Side-chain swaps in a minibinder against 5-hydroxyisourate hydrolase

The target is 5-hydroxyisourate hydrolase from Hymenoptera.

Target sequence: MTFLLLHMSTSVIKEKLSITTHVLDTSRGRPADGLFVCLYKFENNKWIFLKESTTDSNGRCQNLLQDIQENPGSGRFKIEFRVNDYFKRIATAFMYPMIDVMFDVQHPNEHYHIPLLLNPFGYTTYRGS

Starting binder sequence: MSETAKHDFEEAIEMYEDAHDGLLRNVTGPNADEIIEARMREAGIALEAFGRNYIRAEREARQ

Here is the predicted structure of the unmutated complex.
């Protein structure tokens, strides 16, 4: 049992829940660099903060759960995109102070990629790969 | 040509392909083709914006 668990641990690096995002500014044709995001899980009738991060120069956030030792499990999550700070920094008028994308994780050993195609007056999201 | 704008366009192409793969995997039912087509049109508009930015950056770099 212990020997098999050790072998499984080296081969199961992808069995932990991972959540990533990628934000593209479609009005400028550029990644949304430096955009703040926050990840929450809904538990006990409240949103529990899990992680804050900032998109990199490619508009990506690496696994938002990478630094969290306990697998948060299945449930309802949301990514909160702080688009107001981003658009203010690039001096662009905008409609949304923030965008919350809620999604249900049914399989807590999978990868959930939740990109955001963003313009100042609209957005599109979907589950990617 | 600007390498940053080229890289950004390549990232947008990857996101476009990823959107298509994700939609094909997840969208089912009698209206799936129409839904997928509509979403891919939105992703295509985003990709076009990145392409225009790349062309502009290339022209400006030649100045």
């Amino acid at each position: 049992m212990t020997f098999l668990l050790l072998h499984m641990s080296t081969s199961v690096i992808k069995e932990k829940l991972s959540i990533t995002t990628h934000v593209l500014d479609t009005s400028r044709g550029r990644p949304a660099d430096g955009l703040f995001v926050c990840l929450y899980k809904f538990e006990n009738n409240k949103w529990i903060f899990l992680k804050e991060s900032t998109t990199d120069s490619n508009g990506r956030c690496q696994n938002l759960l990478q630094d969290i030792q306990e697998n948060p499990g299945s449930g309802r999550f949301k990514i909160e995109f702080r688009v107001n700070d981003y658009f203010k920094r690039i001096a662009t008028a905008f409609m949304y102070p923030m965008i919350d994308v809620m999604f249900d994780v049914q399989h807590p050993n999978e990868h959930y990629h939740i990109p955001l195609l963003l313009n100042p007056f609209g957005y599109t999201t979907y589950r990617g790969s | 040509m600007s390498e940053t704008a080229k890289h950004d366009f390549e990232e947008a192409i990857e996101m476009y392909e990823d959107a298509h793969d994700g939609l094909l995997r997840n969208v089912t039912g009698p209206n799936a083709d129409e839904i997928i087509e509509a979403r891919m049109r939105e992703a295509g508009i985003a990709l076009e914006a990145f392409g225009r930015n790349y062309i502009r950056a290339e022209r400006e770099a030649r100045q």

All structures and binding outcomes here are computational estimates, and none has been measured.

The first design makes the swap E11Q in binder helix 1 and is predicted to be neutral. Neither it nor the starting binder can be placed reliably on the target, so contacts offer no explanation. The starting sequence remains the running best.

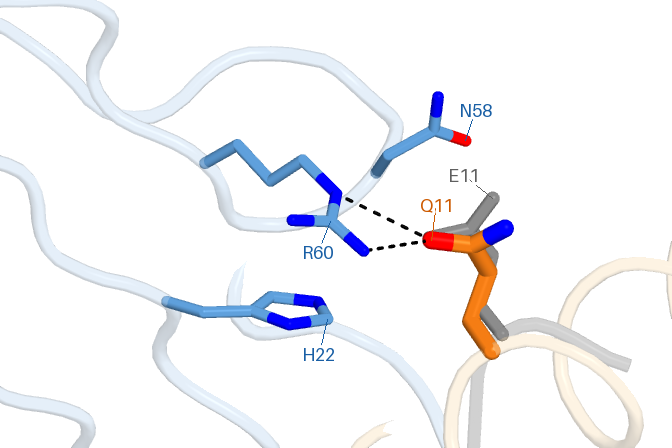
E11Q near target H22, N58 and R60, with the old side chain in gray, the new one in orange and target residues in blue. These views use one predicted model apiece and draw its polar contacts as dashes; only those that persist from model to model count as bonds in the text.

E42D, in helix 2, is predicted to boost binding. The binder now takes a defined position, with D42 resting against target T124 and hydrogen bonding to it. The shorter side chain may hold the same charge at a more suitable distance. This design becomes the running best.

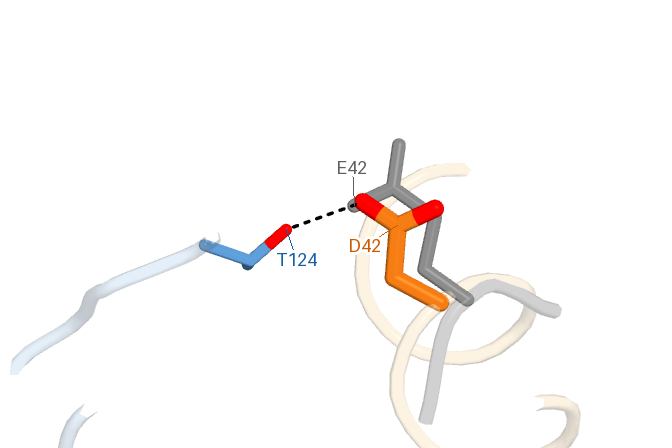
E42D beside target T124.

Adding E11R and M15S puts the design far behind in the prediction. In the running best, binder E11 forms a salt bridge with target R60, and binder M15 lies against target H22, L24, P115 and L117. The variant has no reliable placement, which could reflect charge repulsion, lost hydrophobic packing or both.

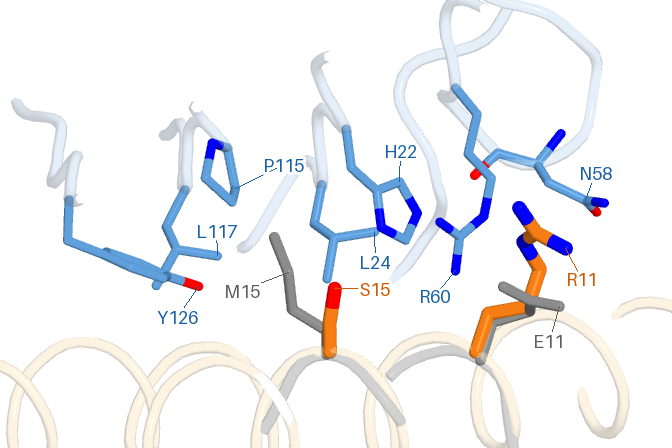
M15S and E11R, overlaid on the earlier pose, with target H22, L24, R60 and L117.

With R25T and A49Y, the design is expected to be a much weaker binder. Binder R25 only grazes target S129, as binder A49 does target T26 and G29, yet the variant no longer docks convincingly. Tyrosine may be too bulky here, though such light contacts explain little.

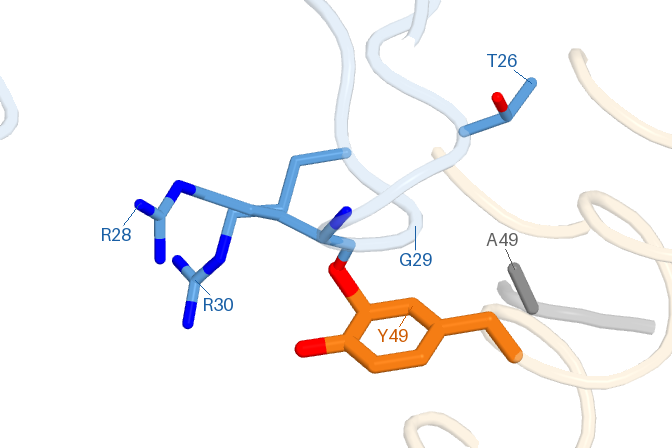
A49Y near target T26, R28, G29 and R30.

E11W, E14W and F50L together are predicted to be strongly deleterious. The swaps remove the glutamates that pair with target R60 and the ring that covers target L24, G29, R30 and P31. No dependable binding mode remains, and the effects of charge and shape cannot be separated.

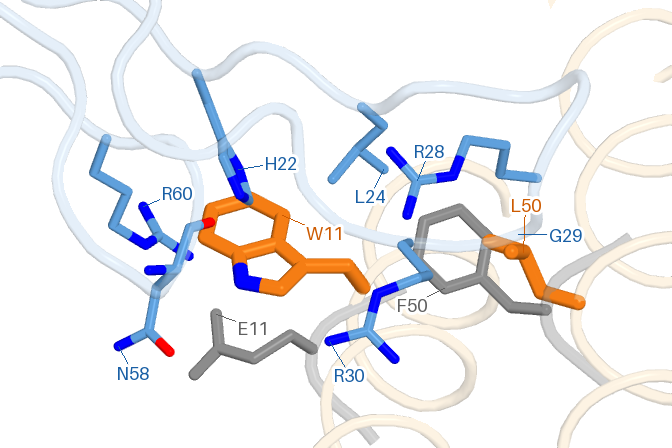
E11W and F50L, overlaid on the earlier pose, with target L24, G29, R30 and R60.

Combining D18E, L23F and F50N is predicted to diminish binding sharply. Beforehand, binder D18 touches target G128 and hydrogen bonds to target S129, while binder L23 skims target Y126 and R127. Afterward the binder's position is uncertain. A longer acid might disturb those bonds, and asparagine probably cannot replace the packing of binder F50.

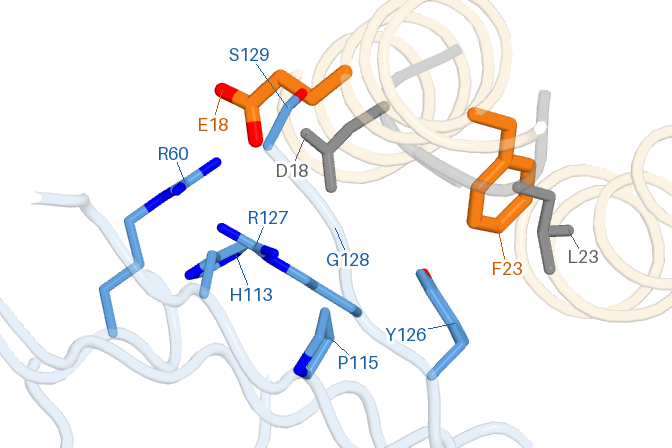
D18E and L23F near target Y126, R127, G128 and S129.

The design carrying E11Q, L23Y and A43F comes out far ahead in the prediction. Binder Q11 trades the salt bridge for hydrogen bonds to target H22 and R60 and contact with target P31 and N58. Where the smaller residues hardly reached, binder Y23 now meets target Y126, and binder F43 lies against target L117, T124 and Y126.

Binder M15 and D18 also engage target Y126, while giving up contact with target P115 and part of that with target S129. The new rings plausibly fill out a hydrophobic patch, although no single swap can be credited. All three are carried forward with E42D in the running best.

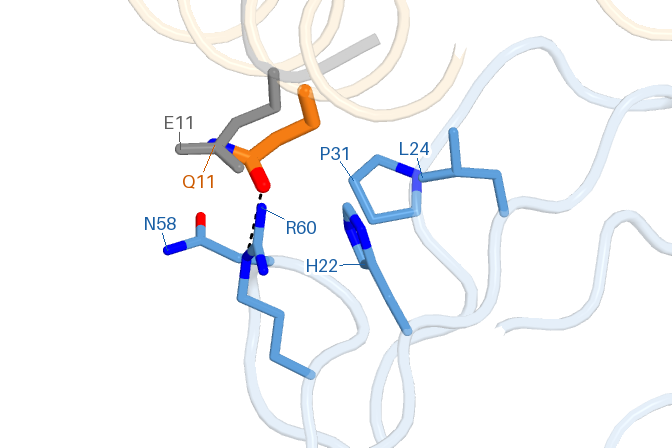
E11Q among target H22, L24, P31, N58 and R60.

M15F with F50T is expected to give a much weaker binder. Binder F15 keeps the methionine's partners and adds target V23, P115 and L116, but binder T50 retains only target G29, losing L24, R30 and P31. Binder D18 and A46 lose some packing too. The losses may outweigh the gains, or the new ring may crowd the interface.

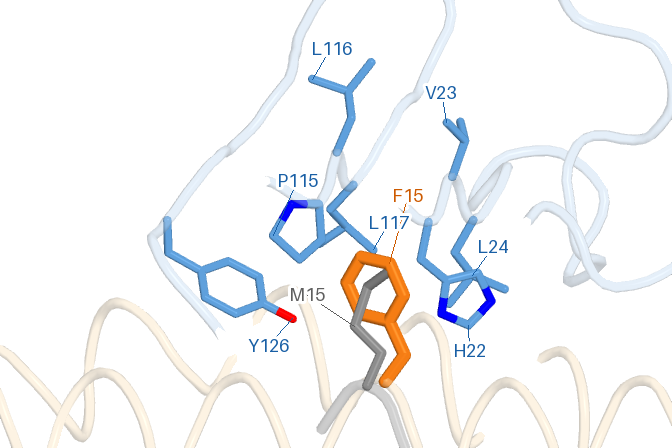
M15F among target H22, V23, L24, P115, L116, L117 and Y126.

The pair D42N and N53E is predicted to be deleterious. Binder N42 preserves the hydrogen bond to target T124. Binder E53 gains a salt bridge with target R30 but loses the asparagine's hydrogen bonds to the target backbone at R28 and G29. Those bonds may be worth more, though neither swap is tested alone.

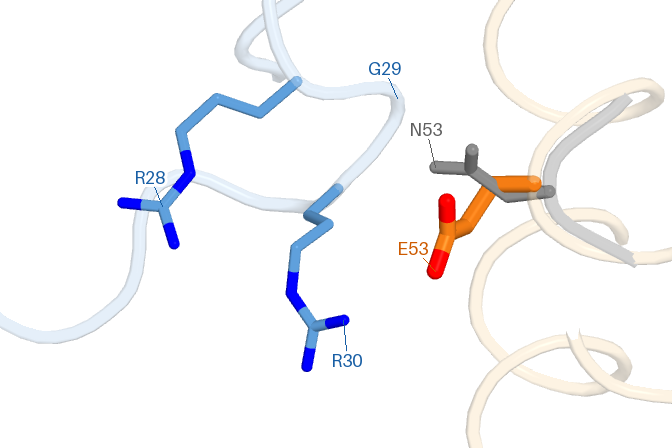
N53E beside target R28, G29 and R30.

Introducing H7Y and A12Y leaves the design far behind in the prediction. Binder H7 hydrogen bonds to target N58, and binder A12 sits just within reach of target L24. With tyrosines at both sites the complex is poorly defined, perhaps because the rings lack room.

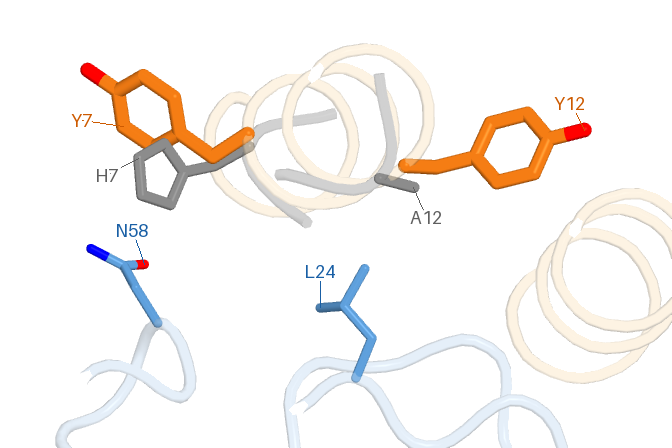
H7Y and A12Y near target L24 and N58.

D8S, A19L and N53Y are predicted to diminish binding greatly. Binder S8 loosens the contact with target P31, and binder Y53 engages target R30 in place of the R28 and G29 backbone. Binder L19 still meets target Y126, but binder M15 stops packing there and binder D18 switches to target H113. Leucine may be displacing its neighbors.

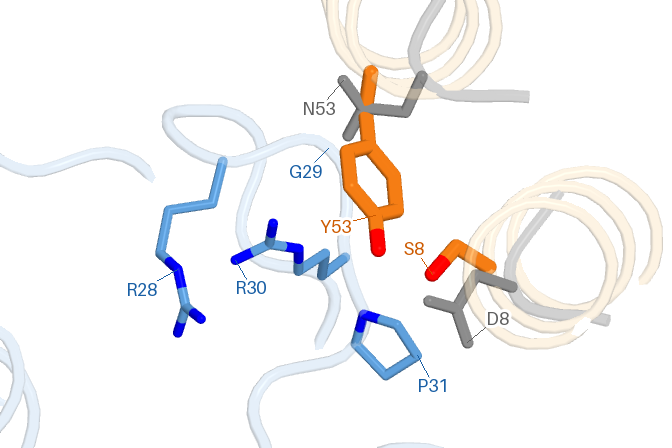
N53Y and D8S with target R28, G29, R30 and P31.

A much weaker binder is expected from R25M, F43L and F50Y. The swaps remove the arginine that hydrogen bonds to target S129, shrink the side chain on target L117, T124 and Y126, and add a hydroxyl near target G29 to P31. The variant cannot be positioned with confidence, so the cause is unresolved.

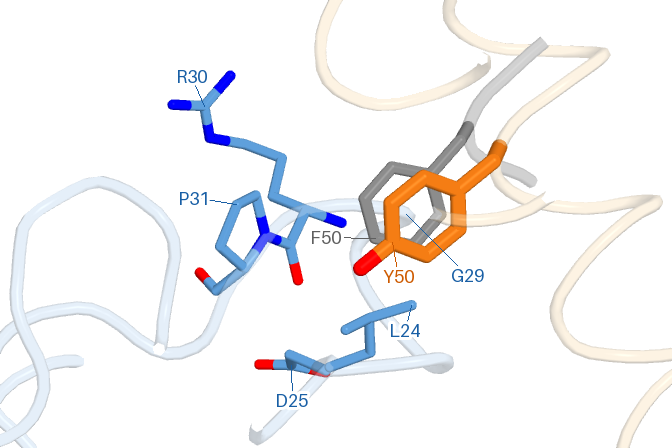
F50Y near target L24, D25, G29, R30 and P31.

F43Q, I45A and A46T, all in helix 2, are predicted to be strongly deleterious. Binder Q43 keeps target Y126 but loses L117 and T124, binder A45 gives up a faint contact with target T26, and binder T46 adds target L24. In helix 1, Q11 loses target H22 and P31, and binder E14 loses its salt bridge. Binder M15 and D18 regain earlier contacts, suggesting that the whole binder shifts.

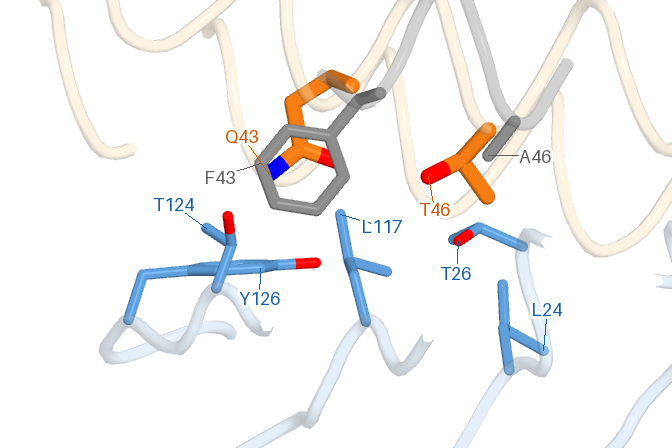
F43Q and A46T with target L24, T26, L117, T124 and Y126.

With E17L and G22A in helix 1, the design comes out ahead in the prediction. Binder G22 only brushes target R127, whereas A22 rests on target Y126. Binder position 17 has no consistent target contact before or after. Alanine may add packing and steady the helix, but its effect is not isolated. Both swaps join the running best.

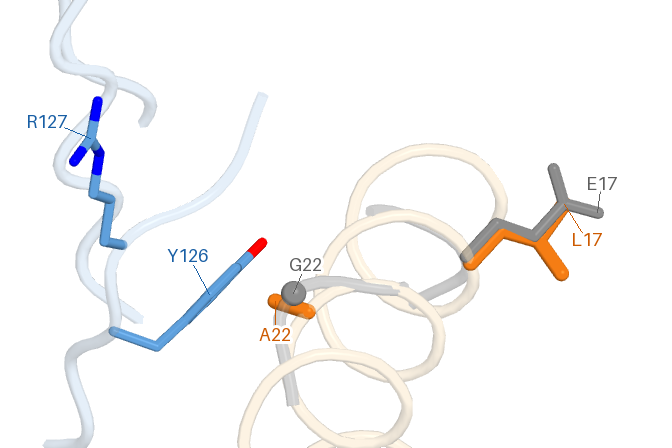
G22A and E17L with target Y126 and R127.

Q11T is predicted to diminish binding. Binder Q11 hydrogen bonds to target H22 and R60, whereas threonine scarcely reaches them, and binder M15 also loses target L117. The short, branched side chain probably cannot span the gap.

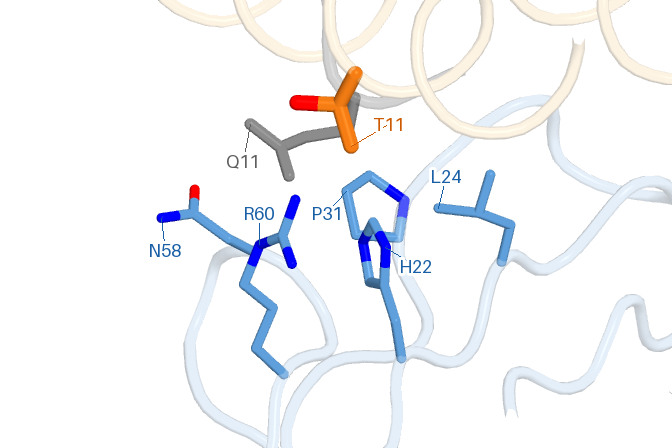
Q11T among target H22, L24, P31, N58 and R60.

D18H is expected to make a far weaker binder. Binder D18 hydrogen bonds to target Y126 and the S129 backbone, while histidine makes only glancing contact with them. Binder A22 and Y23 also lose target Y126, and binder M15 loses target L117. The compact carboxylate appears to hold this part of the interface in register.

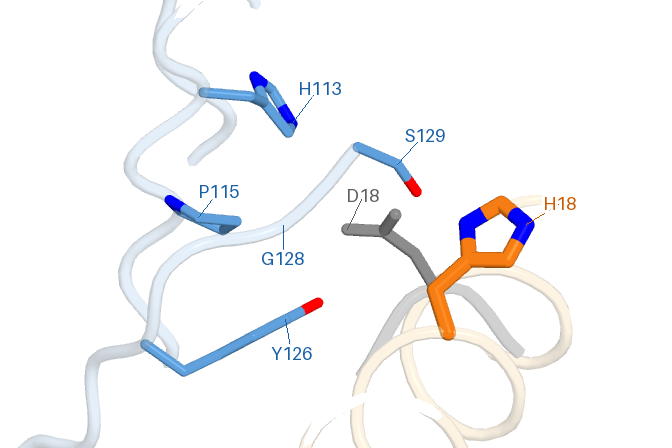
D18H near target H113, P115, Y126, G128 and S129.

Q11E, which restores the starting residue, is predicted to be neutral. Binder E11 keeps the hydrogen bond to target H22 and forms a salt bridge with target R60. Reach and polarity seem to matter more than negative charge, suggesting that the earlier large gain came mainly from L23Y, A43F or both. The running best keeps Q11.

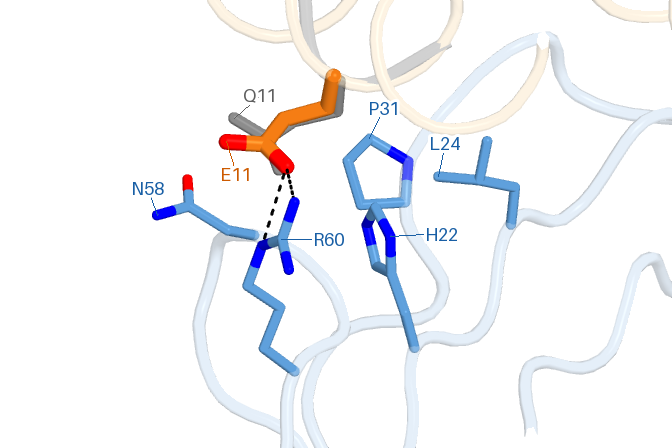
Q11E among target H22, L24, P31, N58 and R60.

The best design overall carries E11Q, E17L, G22A, L23Y, E42D and A43F. It has a confidently modelled interface and is expected to be a much stronger binder than the starting sequence.

Final binder sequence: MSETAKHDFEQAIEMYLDAHDAYLRNVTGPNADEIIEARMRDFGIALEAFGRNYIRAEREARQ

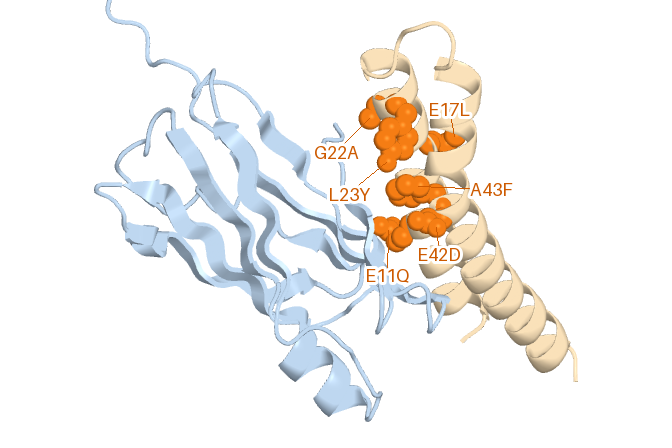
The final complex, with the target in pale blue, the binder in pale orange and side chains that differ from the start as orange spheres.

The predictions favor a binder that surrounds target Y126 and covers target L117, using aromatic residues at binder positions 23 and 43, methionine at 15 and alanine at 19, 22 and 46. Single swaps give the clearest evidence, supporting aspartate at 18 for the target's terminal loop, aspartate at 42 for target T124, and glutamine or glutamate at 11 for target H22 and R60. The modelled interface also keeps binder E14 paired with target R60, and binder F50 and N53 along the target loop from R28 to P31.

The predictions disfavor threonine at binder position 11 and histidine at 18. Less certainly, because these swaps come in groups, they argue against replacing binder M15, F43, F50 or N53, placing a positive charge opposite target R60, and putting bulky side chains at binder positions 12, 19 or 49.